The target was the small ribosomal subunit protein bS6 from Candidatus Cloacimonadota, possibly a single domain of it. The binding site lay across several of its β-strands and took in neighbouring loops and the edge of a helix.

Target sequence: MRAYESLIIFDPSCSNDDVEQEINKLTEIVTNEKGKVIEVNRWGKKKLSFRINKKNMGNFVAFQFFLLPEKIGAFKEYFKFNDMVLRNNLMRVEIEIEIPYDSYEDEIEGEKHE

The starting design, a helical minibinder of 77 residues: QRRKYLERLRRMIRLYAALAGKGSSFEYMAKQFIKFLRKMGVSDEEMLRVAKRAYDNFLDEEDREAIKKLIEALESQ

Predicted starting complex, target first:
């Protein structure tokens, strides 16, 4: 098992319910491949510094999970045909990825909460 | 403090990589991102340290290329 994080930027026209359904799909992909979801951070809609597909906002989710390295292809398949996703990335992360930093968010993210 | 600061920086660099994207000038975007982080009080040394680790951990070449351009911009100064 290895820890991964995917930062996913959804189309801002997607409802909160749409985003939650997609998070559930990603969770099922991970659990069906015997992985485990560590944490899902819903950063919310944010203005983009660079435009993507003529959009100036995106809805951000950080999705952290355990998965066998040989199963990461199954996770990536989700992104091949999903028009709701403007952009994503995927990186290996160290264990203990949780972020119990309640006050630090107010400095840099600058808005209500992430 | 130091842990919270580093996690914020890692988060910003991950965001940069996602937004830098395909088809844009990575060099221009790297320079703009460096200016942004400097305004926030991040030293070039810290940016470089965190960016090099992120480069090693990204799985996709497009993300690695974006981070590589960030590293190159930092080292050329």
């Amino acid at each position: 098992m290895r820890a991964y994080e995917s930062l996913i930027i959804f189309d801002p026209s997607c409802s909160n319910d749409d985003v939650e359904q997609e998070i559930n799909k990603l969770t099922e992909i991970v659990t069906n491949e015997k992985g485990k979801v560590i944490e899902v951070n819903r950063w919310g809609k944010k203005k983009l510094s660079f435009r993507i597909n003529k959009k100036n906002m995106g809805n951000f989710v950080a999705f952290q999970f355990f998965l066998l390295p040989e199963k990461i292809g199954a996770f990536k398949e989700y992104f091949k045909f999903n028009d709701m996703v403007l952009r994503n990335n995927l990186m290996r992360v160290e264990i203990e990825i949780e972020i119990p930093y309640d006050s630090y968010e107010d400095e840099i993210e600058g808005e209500k909460h992430e | 403090q130091r842990r919270k600061y580093l996690e914020r920086l890692r988060r910003m660099i991950r965001l940069y990589a996602a937004l830098a994207g395909k088809g844009s000038s990575f060099e221009y975007m790297a320079k703009q991102f460096i200016k942004f982080l400097r305004k926030m009080g991040v030293s070039d040394e810290e940016m470089l340290r965190v960016a090099k680790r992120a480069y090693d951990n990204f799985l996709d070449e497009e993300d690695r290329e974006a981070i590589k351009k960030l590293i190159e911009a930092l080292e050329s100064q």

All structures and outcomes here were computed from models of the interface, and none was measured. Each round was made on the current lead, initially the starting design, and compared with it. Mutations always refer to the binder.

The first round was L59R. Leu59, in a binder loop, lay against the target's Tyr4, Leu90 and Arg92 and shared a backbone hydrogen bond with Leu90. Owing to L59R, the predicted complex weakened greatly, and the mutation was dropped. No reliable binding pose emerged. Arginine probably suited neither the hydrophobic patch nor the positive charge of Arg92.

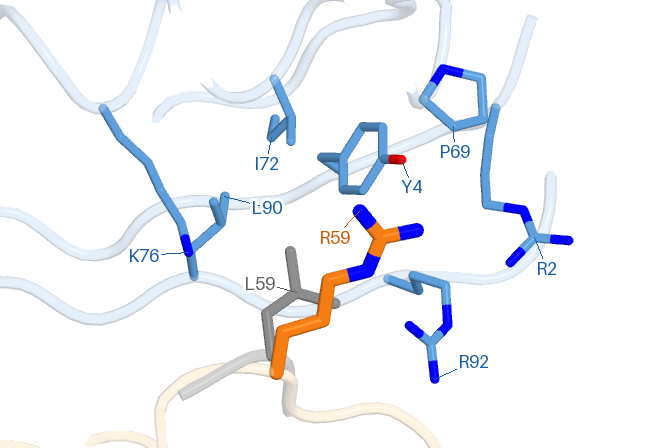
L59R laid onto the earlier pose near the target's Tyr4, Leu90 and Arg92, with the old side chain gray, the new one orange and target residues blue. In every panel, a dashed line is a polar contact in that particular model; the discussion ignores those that don't recur across predictions.

R8W replaced a helix 1 arginine that had no lasting contact with the target. Under R8W, predicted affinity held steady, and the lead was unchanged. The pose shifted, but the tryptophan found no stable partner either.

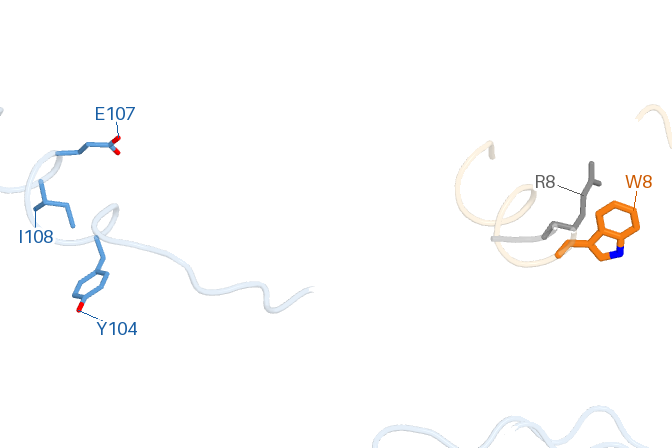
R8W with the target's Tyr104, Glu107 and Ile108.

Next came L15R/F58N. Leu15, in helix 1, rested on the target's Leu7 and Phe60, and the loop residue Phe58 on its Asn89 and Met91. L15R/F58N in the binder was expected to lower affinity sharply and was discarded. The binder could not be placed with confidence. Both mutations made a hydrophobic contact residue polar, so either or both could have been responsible.

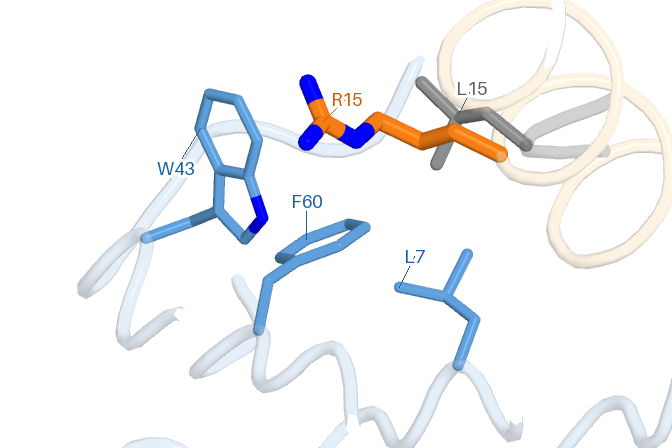
L15R with the target's Leu7, Trp43 and Phe60.

M29L changed a helix 2 methionine that only grazed the target's Phe50. With M29L, the modelled complex stayed about as stable as before, and the mutation was not kept. Leucine settled against the target's Ile52, apparently trading one minor hydrophobic contact for another.

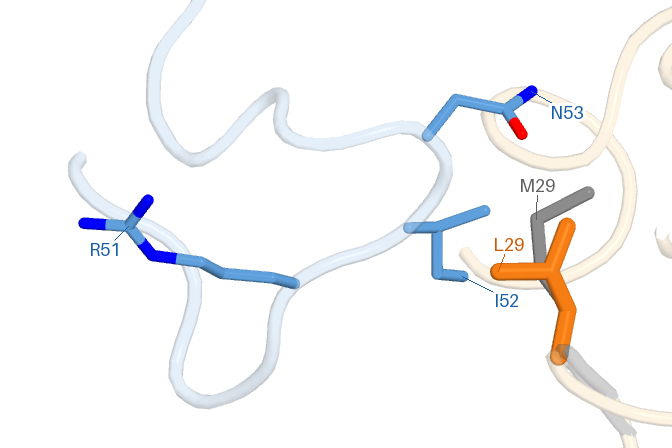
M29L near the target's Arg51, Ile52 and Asn53, with the old binder laid onto the new pose.

N57R altered a helix 3 residue that leaned on the target's Arg92 and was hydrogen-bonded to it backbone to backbone. Under N57R, computed affinity hardly moved, so the lead stood. Arginine kept the backbone bond, touched the target's Met91 and formed a salt bridge with its Glu94. Exposed salt bridges often add little, because water competes for both charges.

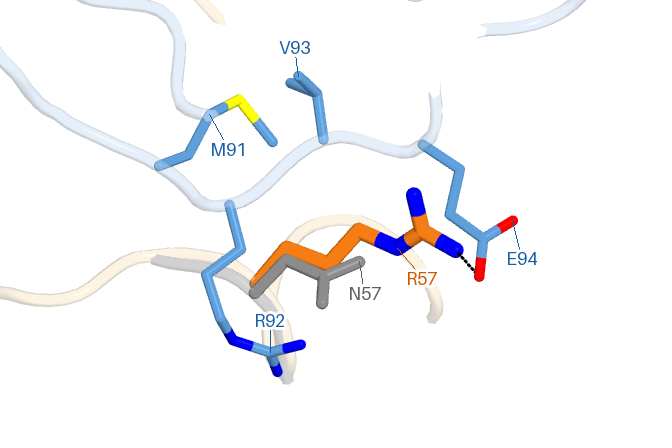
N57R with the target's Met91, Arg92, Val93 and Glu94.

R3K fell near the start of helix 1, where Arg3 had no steady partner on the target. This mutation was expected to leave affinity intact and was set aside. Lysine preserved the charge and likewise made no lasting contact.

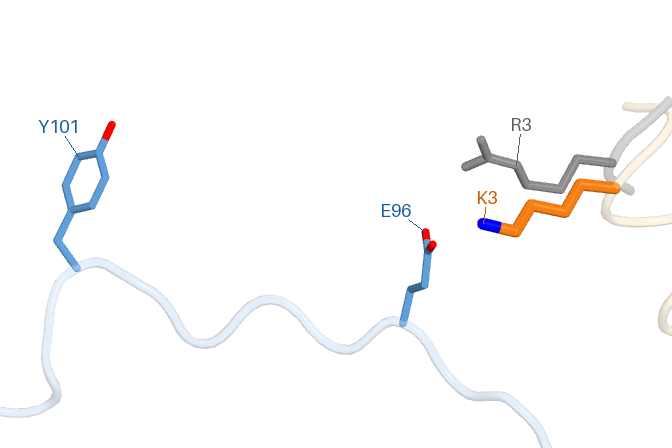
R3K with the target's Glu96 and Tyr101.

E7R/R14V changed two helix 1 positions. Glu7 had no stable contact, whereas Arg14 formed a salt bridge with the target's Glu5, lay on Met91 and bonded to Asn89 through its backbone. With E7R/R14V, the predicted complex held together much as before, and the lead remained. Arg7 stayed free, while Val14 kept the Met91 and Asn89 contacts. The binder's Arg10 took over the bridge to Glu5, which may have made up for the loss of Arg14.

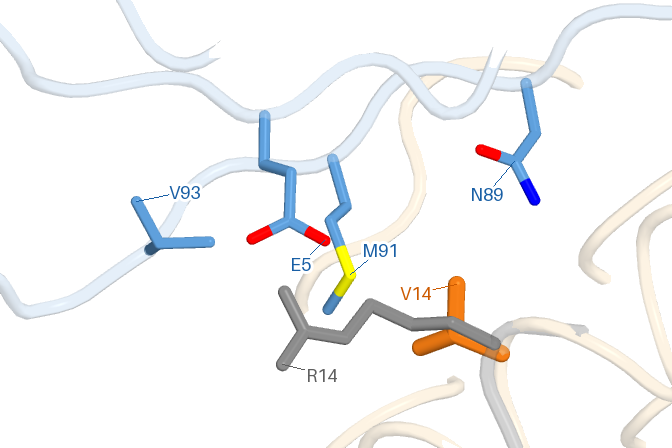
R14V with the target's Glu5, Asn89, Met91 and Val93.

Y5R replaced a helix 1 tyrosine that did not consistently reach the target. Under Y5R, predicted affinity stayed level, and the mutation was left behind. Arginine made no lasting contact either, suggesting that this position lay outside the interface.

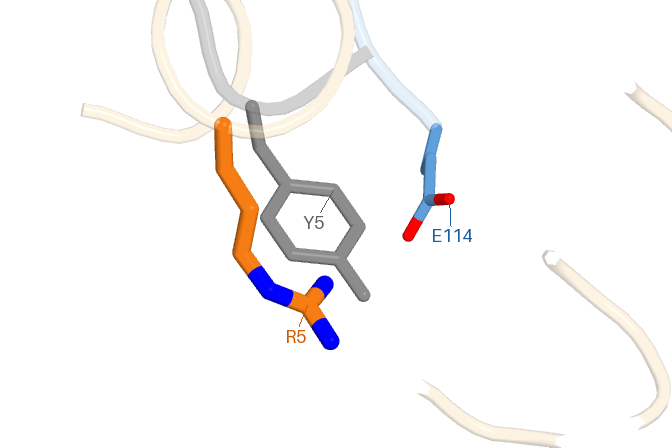
Y5R near the target's Glu114, with the old binder laid onto the new pose.

M12T involved another helix 1 residue without a steady target contact. M12T in the binder was expected to leave affinity much the same and was not adopted. The smaller, more polar threonine also remained unengaged.

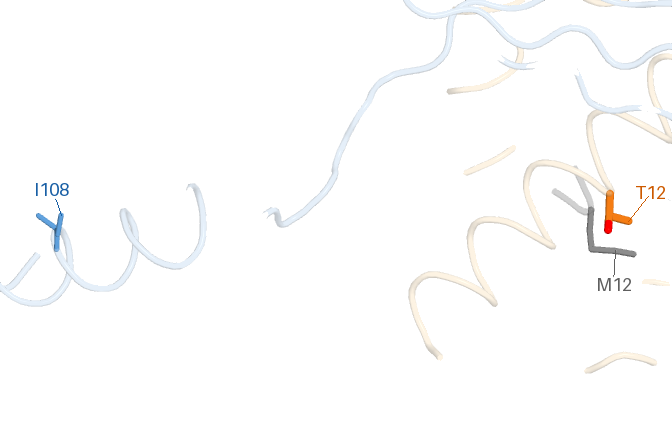
M12T with the target's Ile108.

D60S removed a loop aspartate that formed a salt bridge with the target's Lys76. Owing to D60S, the modelled complex weakened, and the lead kept its aspartate. The variant had no dependable pose. Neutral serine could not supply the charge pairing, though aspartate may also have helped shape the loop.

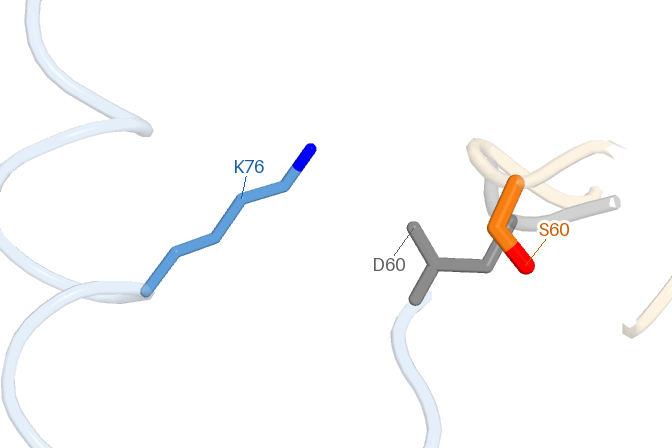
D60S with the target's Lys76.

R3E/M12E put negative charges at two helix 1 positions that had lacked stable contacts. Under R3E/M12E, computed affinity held steady, and the pair was not retained. The pose shifted and Glu12 formed a hydrogen bond with the target's Ser49, while Glu3 stayed free. The new bond may only have repaid the cost of taking a carboxylate partly out of water.

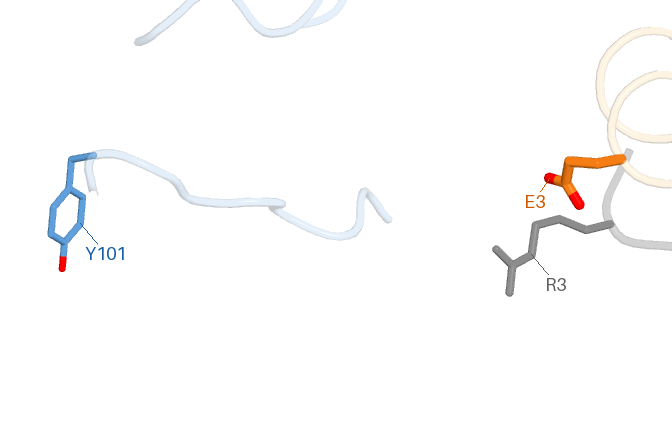
R3E with the target's Tyr101.

R53M/A54V lay in helix 3, where Arg53 just brushed the target's Glu94 and Ala54 its Met91. The pair was expected to leave affinity intact, so the lead did not change. Met53 had no steady contact, and Val54 still only skimmed Met91. Both seemed too peripheral for added hydrophobicity to help.

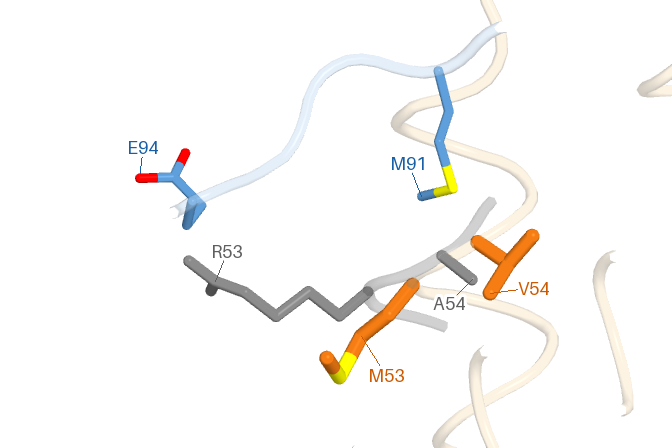
R53M/A54V with the target's Met91 and Glu94.

A18V enlarged a helix 1 alanine whose contact was a backbone hydrogen bond to the target's Arg87. Owing to A18V, the predicted complex strengthened greatly, and this variant became the current lead. Valine kept the bond and also fitted against the target's Arg87 and Asn89, probably filling space that alanine had left empty. The binder's Arg14 gained hydrogen bonds to Glu5 and Asn89. The gain came despite the binder's Leu15 losing contact with Phe60 and its Asp60 losing the bridge to Lys76, so that bridge was apparently not indispensable.

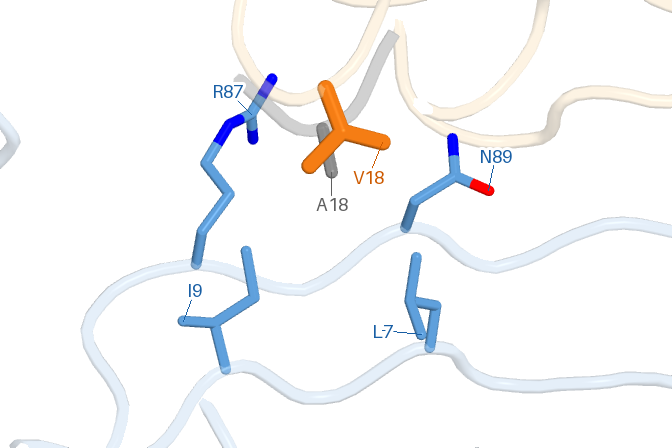
A18V with the target's Leu7, Ile9, Arg87 and Asn89.

R11K/N57D was made on this new lead. Arg11, in helix 1, lay against the target's Trp43, and Asn57 against its Arg92. Under R11K/N57D, predicted affinity went down, and both mutations were dropped. Lys11 had no lasting contact, whereas Asp57 kept the packing and backbone bond with Arg92 and also touched Met91. Losing arginine's flat guanidinium group from the tryptophan ring was a plausible cause, but neither mutation was tested alone.

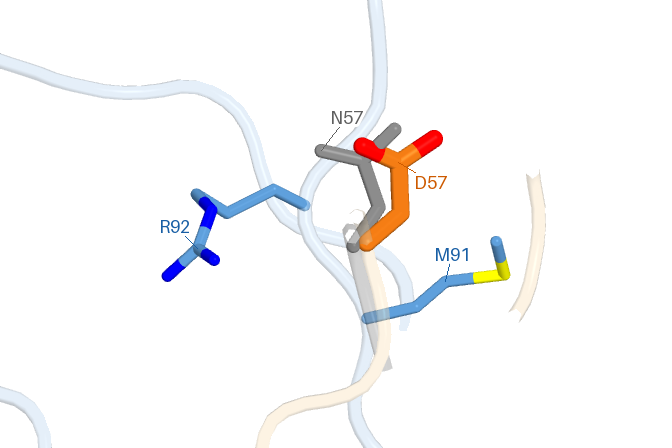
N57D with the target's Met91 and Arg92.

L19Y/D63F introduced two aromatic rings. Leu19, in helix 1, rested on the target's Leu48 and Phe50. Asp63, in helix 4, formed a salt bridge with the target's Arg87 and a hydrogen bond with Asn89. L19Y/D63F in the binder was expected to lower affinity sharply and was rejected. Tyr19 reached a broad patch including the target's Ile9, Leu48, Ile52, Phe60 and Arg87, while Phe63 merely lay against Asn89. The added packing did not explain the result. The loss of Asp63's polar bonds, or crowding by tyrosine, might have outweighed it.

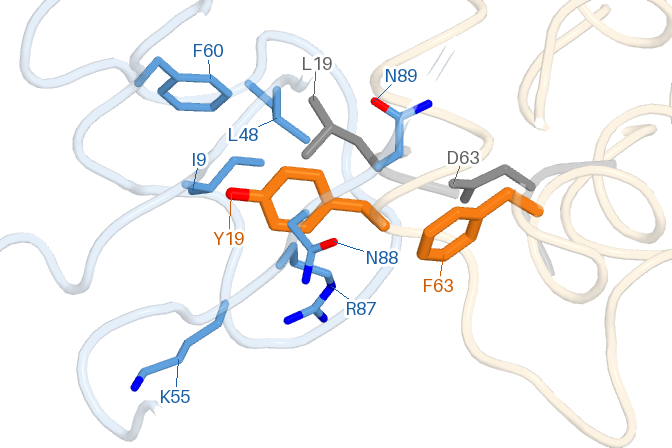
L19Y/D63F with the target's Ile9, Leu48, Lys55, Phe60, Arg87, Asn88 and Asn89.

R14A/L19Q returned to two helix 1 positions. In the current lead, Arg14 bonded to the target's Glu5 and Asn89 and lay across Leu7 and Met91, while Leu19 still rested on Leu48 and Phe50. Owing to R14A/L19Q, the modelled complex strengthened, and the variant became the lead. The pose shifted. Ala14 made only a backbone bond to Asn89, and the binder's Arg10 again picked up Glu5, along with Met91. Gln19 formed hydrogen bonds with the backbone and side chain of the target's Ser49, touched Phe60 and bonded to Arg87 through its own backbone. A smaller residue at 14 may have let the helix reseat while glutamine satisfied polar groups, but the two effects could not be separated.

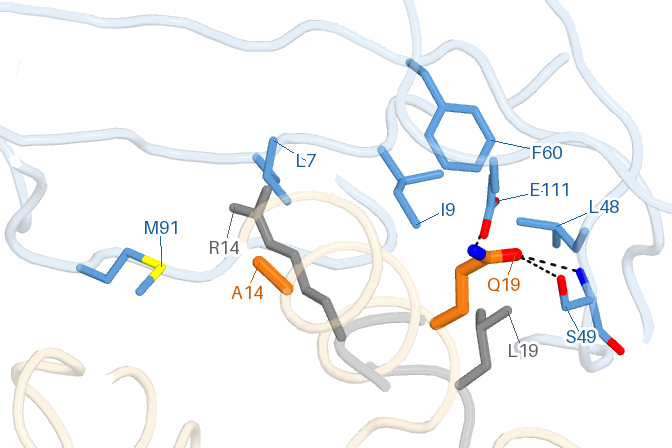
R14A/L19Q with the target's Leu7, Ile9, Leu48, Ser49, Phe60 and Met91.

The best design overall therefore carried R14A/A18V/L19Q. It had a confidently modelled interface and was predicted to bind far better than the starting design.

Final sequence: QRRKYLERLRRMIALYAVQAGKGSSFEYMAKQFIKFLRKMGVSDEEMLRVAKRAYDNFLDEEDREAIKKLIEALESQ

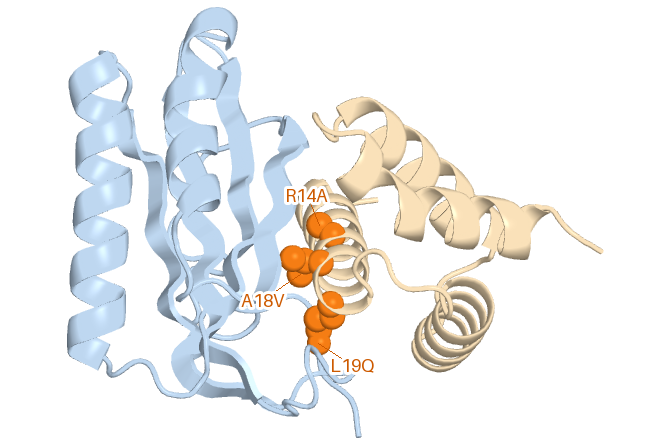
The whole final complex, with the target pale blue, the binder pale orange and the side chains that differ from the start as orange spheres.

Against this target, the predictions favored an interface carried by helix 1 and the loop after helix 3. The clearest gain was valine at binder position 18, a compact hydrophobic group against the target's Ile9, Arg87 and Asn89. Leu59 suited the patch around the target's Tyr4 and Leu90, with binder Asp60 beside it near Lys76. Judging from paired mutations, the predictions also favored hydrophobic residues at 15 and 58, arginine at 11 against the target's Trp43, and aspartate at 63 near its Asn89. Alanine at 14 did well together with glutamine at 19, which bonded to the target's Ser49 while binder Arg10 paired with Glu5.

The changes to avoid were arginine at 59, serine at 60, and the pairs L15R/F58N, R11K/N57D and L19Y/D63F. The substitutions tried at binder positions 3, 5, 7, 8, 12, 29, 53 and 54 made little predicted difference, as did an extra salt bridge from position 57.